# Side-chain choices in a minibinder against an archaeal reductase

The target is 2,5-diamino-6-(ribosylamino)-4(3H)-pyrimidinone 5'-phosphate reductase, a riboflavin biosynthesis enzyme from TACK group archaea. The site spans strands, helices and adjoining loops, mixing hydrophobic and charged side chains.

Target sequence: MESLGTVAVGERPYVVVYVTSSVDGKIASVSGDSRLSCMYDLRRLHSLRASCDAVMVGANTVIRDDPLLTVRYVEGRNPLRVIIDGSLRIPTTSRIITDKSAKTLIVTSTSAPASKVTELIRLGVEVICLPAEEGSKVKLTEALRILWKKGVKRLLVEGGGNLIWSLVSEGLIDEFRITLSPYIVGGARAVTPVEGNGFTSKETWLRLKLVNYMICECGNEIHAIYVPIK

Starting minibinder, 89 residues: MKKYLVKGFEVKEDGKWKSYPPGGLSEETIKIFEEDGWKVLKVGDAVRILEKDGVFLVSSADDVDEDILKELPSDDEIIRFVVEEVEEE

Predicted structure:
Amino acid sequence: MESLGTVAVGERPYVVVYVTSSVDGKIASVSGDSRLSCMYDLRRLHSLRASCDAVMVGANTVIRDDPLLTVRYVEGRNPLRVIIDGSLRIPTTSRIITDKSAKTLIVTSTSAPASKVTELIRLGVEVICLPAEEGSKVKLTEALRILWKKGVKRLLVEGGGNLIWSLVSEGLIDEFRITLSPYIVGGARAVTPVEGNGFTSKETWLRLKLVNYMICECGNEIHAIYVPIK
Amino acid sequence: MKKYLVKGFEVKEDGKWKSYPPGGLSEETIKIFEEDGWKVLKVGDAVRILEKDGVFLVSSADDVDEDILKELPSDDEIIRFVVEEVEEE
Repeated sequence: MESLGTVAVGERPYVVVYVTSSVDGKIASVSGDSRLSCMYDLRRLHSLRASCDAVMVGANTVIRDDPLLTVRYVEGRNPLRVIIDGSLRIPTTSRIITDKSAKTLIVTSTSAPASKVTELIRLGVEVICLPAEEGSKVKLTEALRILWKKGVKRLLVEGGGNLIWSLVSEGLIDEFRITLSPYIVGGARAVTPVEGNGFTSKETWLRLKLVNYMICECGNEIHAIYVPIK
Repeated sequence: MKKYLVKGFEVKEDGKWKSYPPGGLSEETIKIFEEDGWKVLKVGDAVRILEKDGVFLVSSADDVDEDILKELPSDDEIIRFVVEEVEEE
């Protein structure tokens, strides 16, 4: 199962989405608490970070979780950290910016505030401003093409729900991996693995094929690997 | 010698000037844009002006001295730059 990563990708990275969700489909509570992973899930995630050339998150994930996106629970090299932030909302004090143990790349739009782009450049962060779609939206097909040319062959996407929706809607996901963590979180407005406008009728839903699953060593989680049916 | 930060640029679109931020691109990334058909004008060591189909992007990796500032395009019809003098200390 681990060898699915590079086949039929063409001019873009192979994209692996990894989410940890409660049994009821939440990735964070309404208050923003996202502590769903057991230690084995964390090791699985960090092993995947180490095996990928880059890790990508959206702005909301940076704001909510202030993540480092480094490899810490296993041995391995840190991936390139890629932030998709079309309006450049992330705080410049975010750990992903201030930590220098791994490289960070921000992909934003030409609609980004000029003063904030200047501040990030002075902090030593590479910022790519792409032409905007619909306001400040980054076209992910273009972002992935640039990453491919920078040597990114395998890309891990850890969220958030709006970024994953954009990847789904542009047809850019090769694997969808989900851990079902043994909690019920609830909350009608709590964050889910995939957000955005959503598909309408069943005929438009993205179909997936289950290609592998495992019961976690903790005995209480299921980890499943799906691929899109083309 | 006085140093200047390129804070942004303006491009004339439909008779009006529109303001844009500079990027902070590595040389590797600039080569990627060039391979994708963007024309690249180098201004000193730190400034790159990229153009494709009337769309402009600017990378300013470092401050520029006064001599390099004079080499930035100042075109009343197309593109101009917003700069700020950097205090020497």

All structures and binding outcomes here are computed, not measured. Each variant is made from, and compared with, the best design so far, called the working design.

## G24I

Binder Gly24, in a loop, forms a backbone-to-backbone hydrogen bond with target Val127. What does isoleucine do here?

The variant is predicted to bind worse and has no reliable modelled pose. A branched side chain may hinder the loop geometry that pairs the backbones.

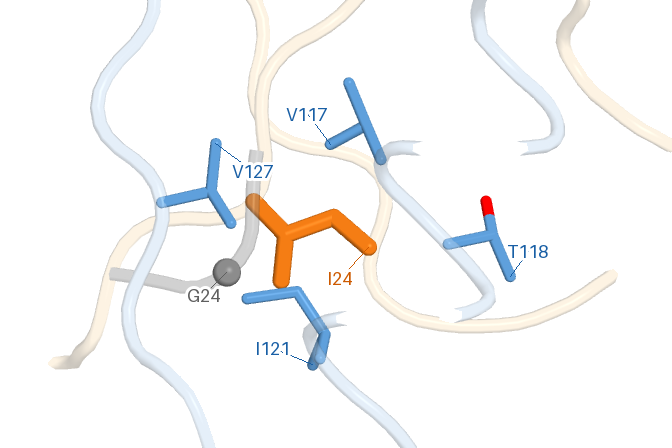
G24I, with the old side chain gray, the new one orange, and target Val117, Thr118, Ile121 and Val127 blue. In every panel, a dashed line is a polar contact in that particular model; a bond that most other predictions lack is treated as absent in the text.

## L57F

Leu57, on the binder's fifth strand, grazes target Thr110 and Cys129. How does the larger phenylalanine fare?

Predicted binding is reduced, and the binder's placement becomes uncertain. Leucine's light contact may leave too little room for a rigid ring.

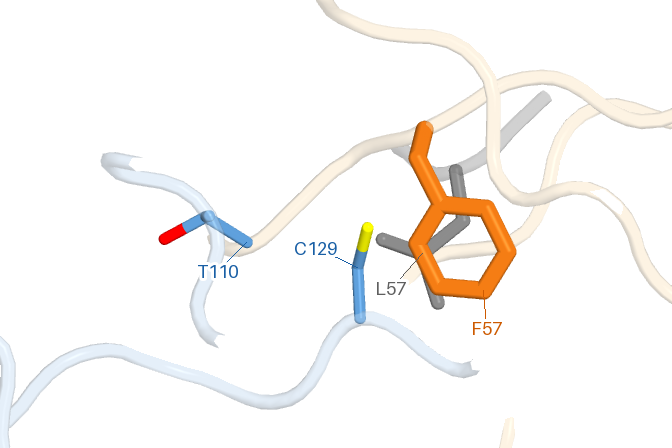
L57F beside target Thr110 and Cys129.

## T29Q

Thr29, in the binder's first helix, hydrogen-bonds to target Glu126 and Lys150 and rests against Ile128. What follows when it becomes glutamine, also polar?

The substitution is computed to be unfavorable, with no dependable pose. Glutamine probably reaches too far to reproduce threonine's combination of bonding and packing.

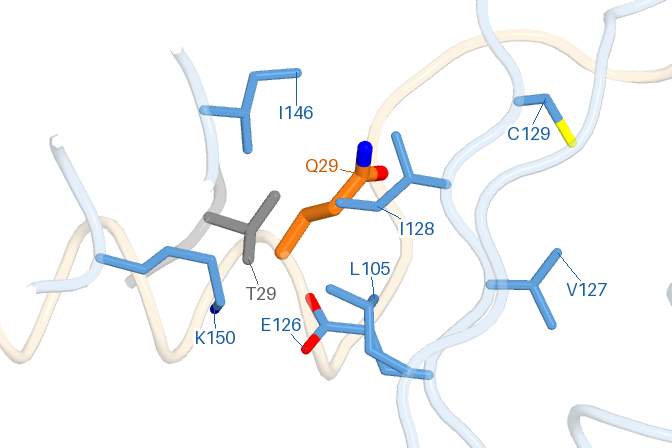
T29Q overlaid on the earlier pose, near target Glu126, Ile128, Ile146 and Lys150.

## D36N

Asp36, in the same binder helix, forms salt bridges with target Arg145 and Lys149. How does the similarly shaped asparagine compare?

This variant is expected to be a weaker binder, so the starting sequence remains the working design. Its contacts are uncertain, but losing the negative charge opposite these basic residues is a likely cause.

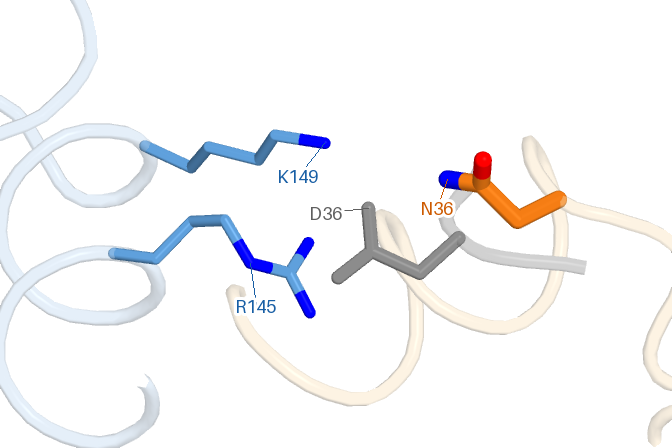
D36N overlaid on the earlier pose, with target Arg145 and Lys149.

## D62P

Binder Asp62 sits in a loop without lasting target contact. What is the effect of proline?

Predicted binding is greatly improved, and D62P joins the working design. Pro62 lies against target Ile121 and Arg122. Elsewhere, binder Leu5 now meets target Thr118, while binder Asp36 comes near the like-charged target Glu142. Proline plausibly stiffens the loop while offering a compact nonpolar surface to the target helix.

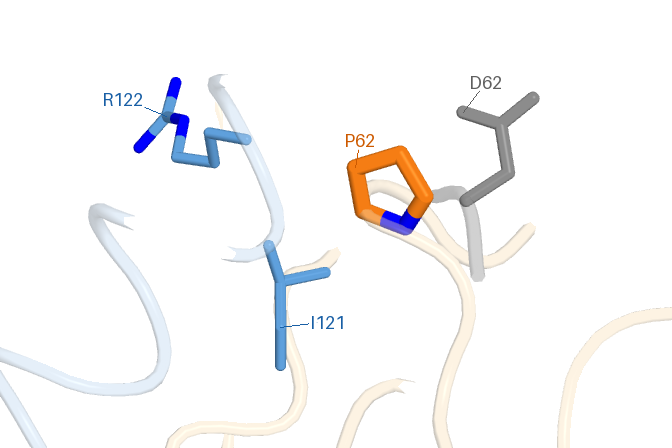
D62P with target Ile121 and Arg122.

## P62Q

Binder Pro62 now contacts target Ile121 and Arg122. What happens with glutamine in its place?

The variant is predicted to bind worse. Gln62 keeps no persistent target contact, suggesting that proline contributes more than the removal of aspartate's charge.

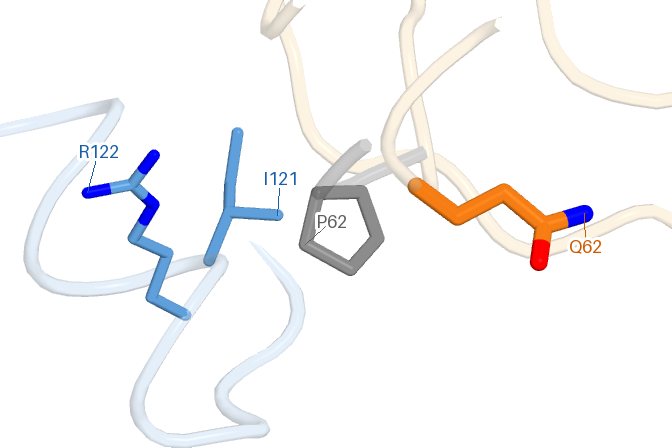
P62Q with target Ile121 and Arg122.

## I32V

Ile32, in the binder's first helix, leans on target Lys149 and Lys150. How does valine, one carbon smaller, perform?

Predicted binding is sharply reduced, and no trustworthy pose emerges. Lysine has a long hydrocarbon stem beneath its charge, and isoleucine's extra reach may be needed to cover these stems.

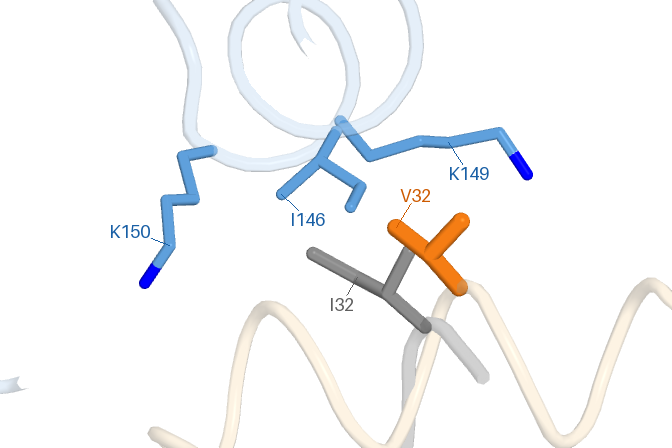
I32V overlaid on the earlier pose, with target Ile146, Lys149 and Lys150.

## G23I

Binder loop residue Gly23 lightly brushes target Val117, Ile121, Val127 and Cys129. What does isoleucine bring to these hydrophobic surroundings?

The substitution is computed to be strongly unfavorable, leaving the pose unresolved. Although its chemistry matches, isoleucine is probably too bulky for the space.

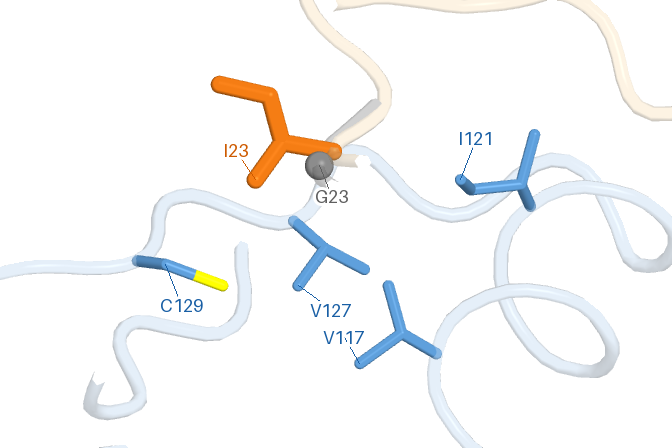
G23I among target Val117, Ile121, Val127 and Cys129.

## P62W

What if binder Pro62, in its loop against target Ile121 and Arg122, gives way to tryptophan?

The variant is expected to be a much weaker binder and cannot be placed reliably. Since aspartate and glutamine also trail proline, compact shape and a constrained backbone seem to matter more than sheer nonpolar area.

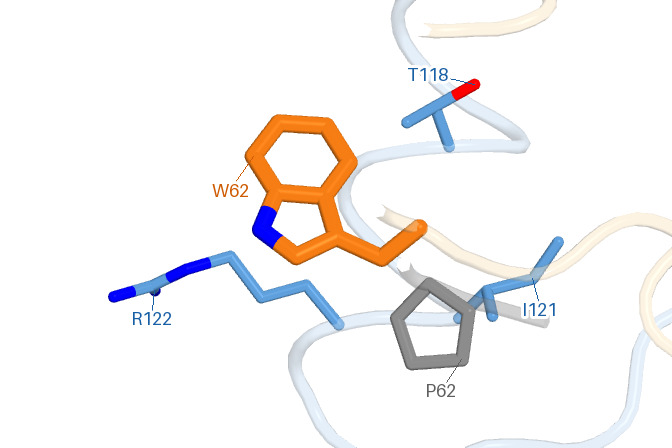
P62W with target Thr118, Ile121 and Arg122.

## T29E

Binder Thr29 touches target Ile128 and hydrogen-bonds to both Glu126 and Lys150. How does a negative charge fare here?

This variant is predicted to bind far worse. The binder adopts a different pose, in which Glu29 forms a salt bridge with target Lys150 but sits near target Glu126. Extra length and charge repulsion probably outweigh the new pairing.

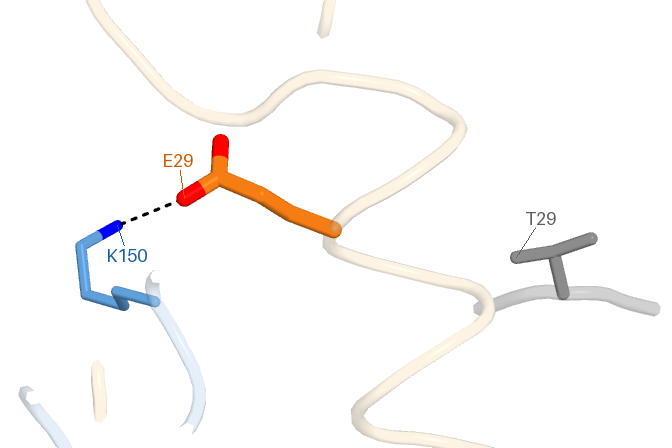
T29E with target Lys150, the old binder overlaid on the new pose.

## E28Y

Glu28, in the binder's first helix, lies along target Lys150 and forms a salt bridge with it. What does tyrosine change?

Predicted binding is greatly reduced, with no clear bound arrangement. Neutral tyrosine cannot keep the salt bridge, a likely cost, although its bulk may also contribute.

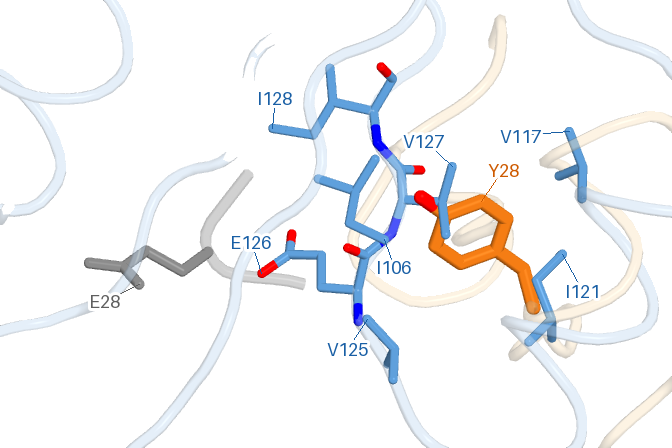
E28Y overlaid on the earlier pose, with target residues including Val125, Glu126, Val127 and Ile128.

## S60Q

Ser60, on the binder's fifth strand, has only glancing contact with target Ile121. What comes of lengthening it to glutamine?

The substitution is computed to be highly unfavorable. No reliable pose results, and serine's marginal contact does not explain so large an effect.

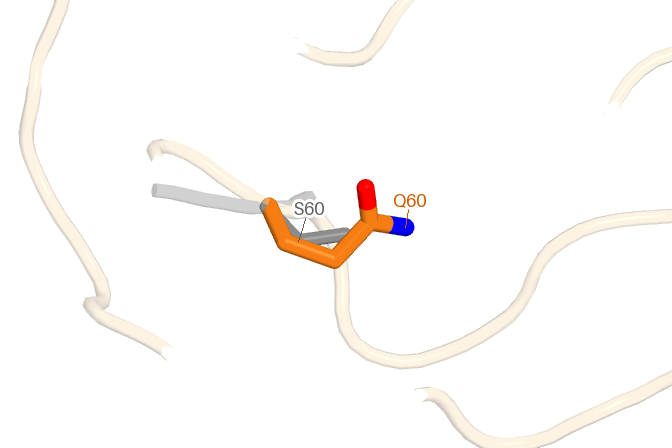
S60Q, with no target residue close enough to be drawn.

## E35G

Glu35, in the binder's first helix, just reaches target Lys149. What happens when its side chain is removed?

The variant is predicted to bind worse. Gly35 has no consistent target contact, binder Leu57 loses its packing against target Pro131, and binder Asp36 is no longer near target Glu142. Glycine may loosen the helix and shift the surrounding interface.

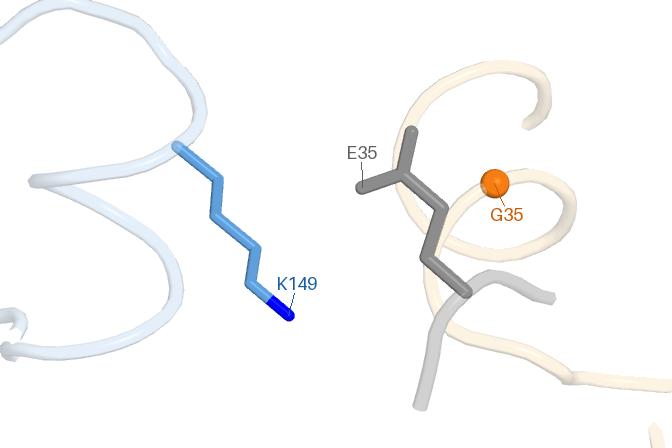
E35G with target Lys149.

## T29K

Binder Thr29 bridges target Glu126 and Lys150 while resting on Ile128. How does positively charged lysine compare?

It is expected to make a far weaker binder, and its pose is uncertain. Repulsion from target Lys150 may contribute, but neutral, negative and positive replacements all lose ground, pointing to threonine's short, branched shape as the likely advantage.

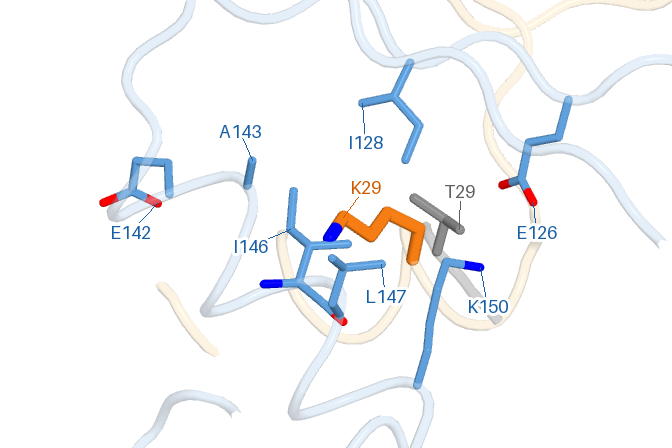
T29K overlaid on the earlier pose, near target Glu126, Ile128, Ile146 and Lys150.

## G23S

Binder Gly23 skims target Val117, Ile121, Val127 and Cys129. What does serine do in this loop?

Predicted binding is improved, and G23S enters the working design. Ser23 hydrogen-bonds to the backbone of target Cys129. It appears small enough to fit where isoleucine does not, while adding a polar link to the strand.

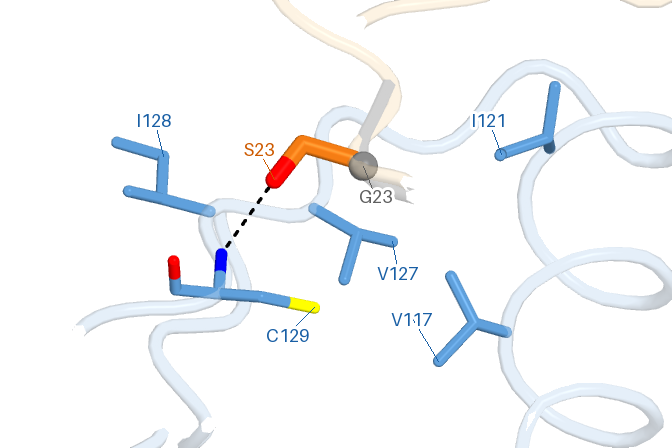
G23S with target Val117, Ile121, Val127, Ile128 and Cys129.

## What the target wants

The best design overall carries G23S/D62P and is predicted to bind far better than the start, with a confidently modelled interface.

Final sequence: MKKYLVKGFEVKEDGKWKSYPPSGLSEETIKIFEEDGWKVLKVGDAVRILEKDGVFLVSSAPDVDEDILKELPSDDEIIRFVVEEVEEE

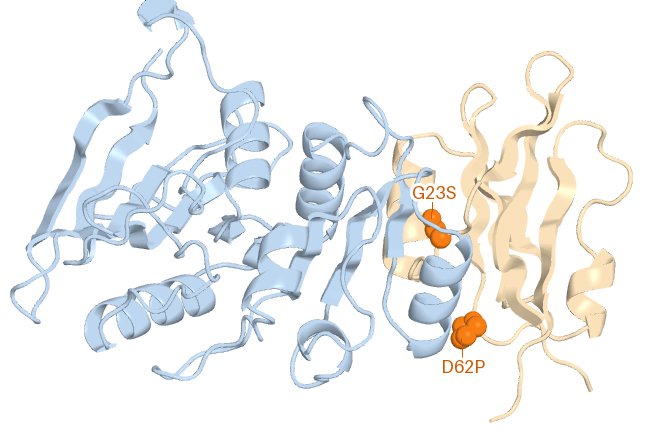
The final complex, with the target pale blue, the binder pale orange and the G23S/D62P side chains as orange spheres.

Along the target strand from Val127 to Cys129, the predictions favor a close-fitting binder loop: serine at 23 and glycine at 24 for hydrogen bonds to the backbone, and Leu25 against target Ile128. Binder Ser26 bonds to the adjacent target Glu126.

Facing the target's basic helix, they favor acidic binder residues at 28 and 36, threonine at 29 and isoleucine at 32, with Phe33 covering target Ile146. At the target helix bearing Ile121 and Arg122, they favor proline at binder position 62. Binder Leu5, Tyr20, Pro21 and Pro22 add nearby packing, although no variant tests them.

The predictions argue against added bulk at binder positions 23, 24, 57, 60 and 62, longer side chains at 29, shortening Ile32, neutralizing the salt bridges, and glycine at helical position 35.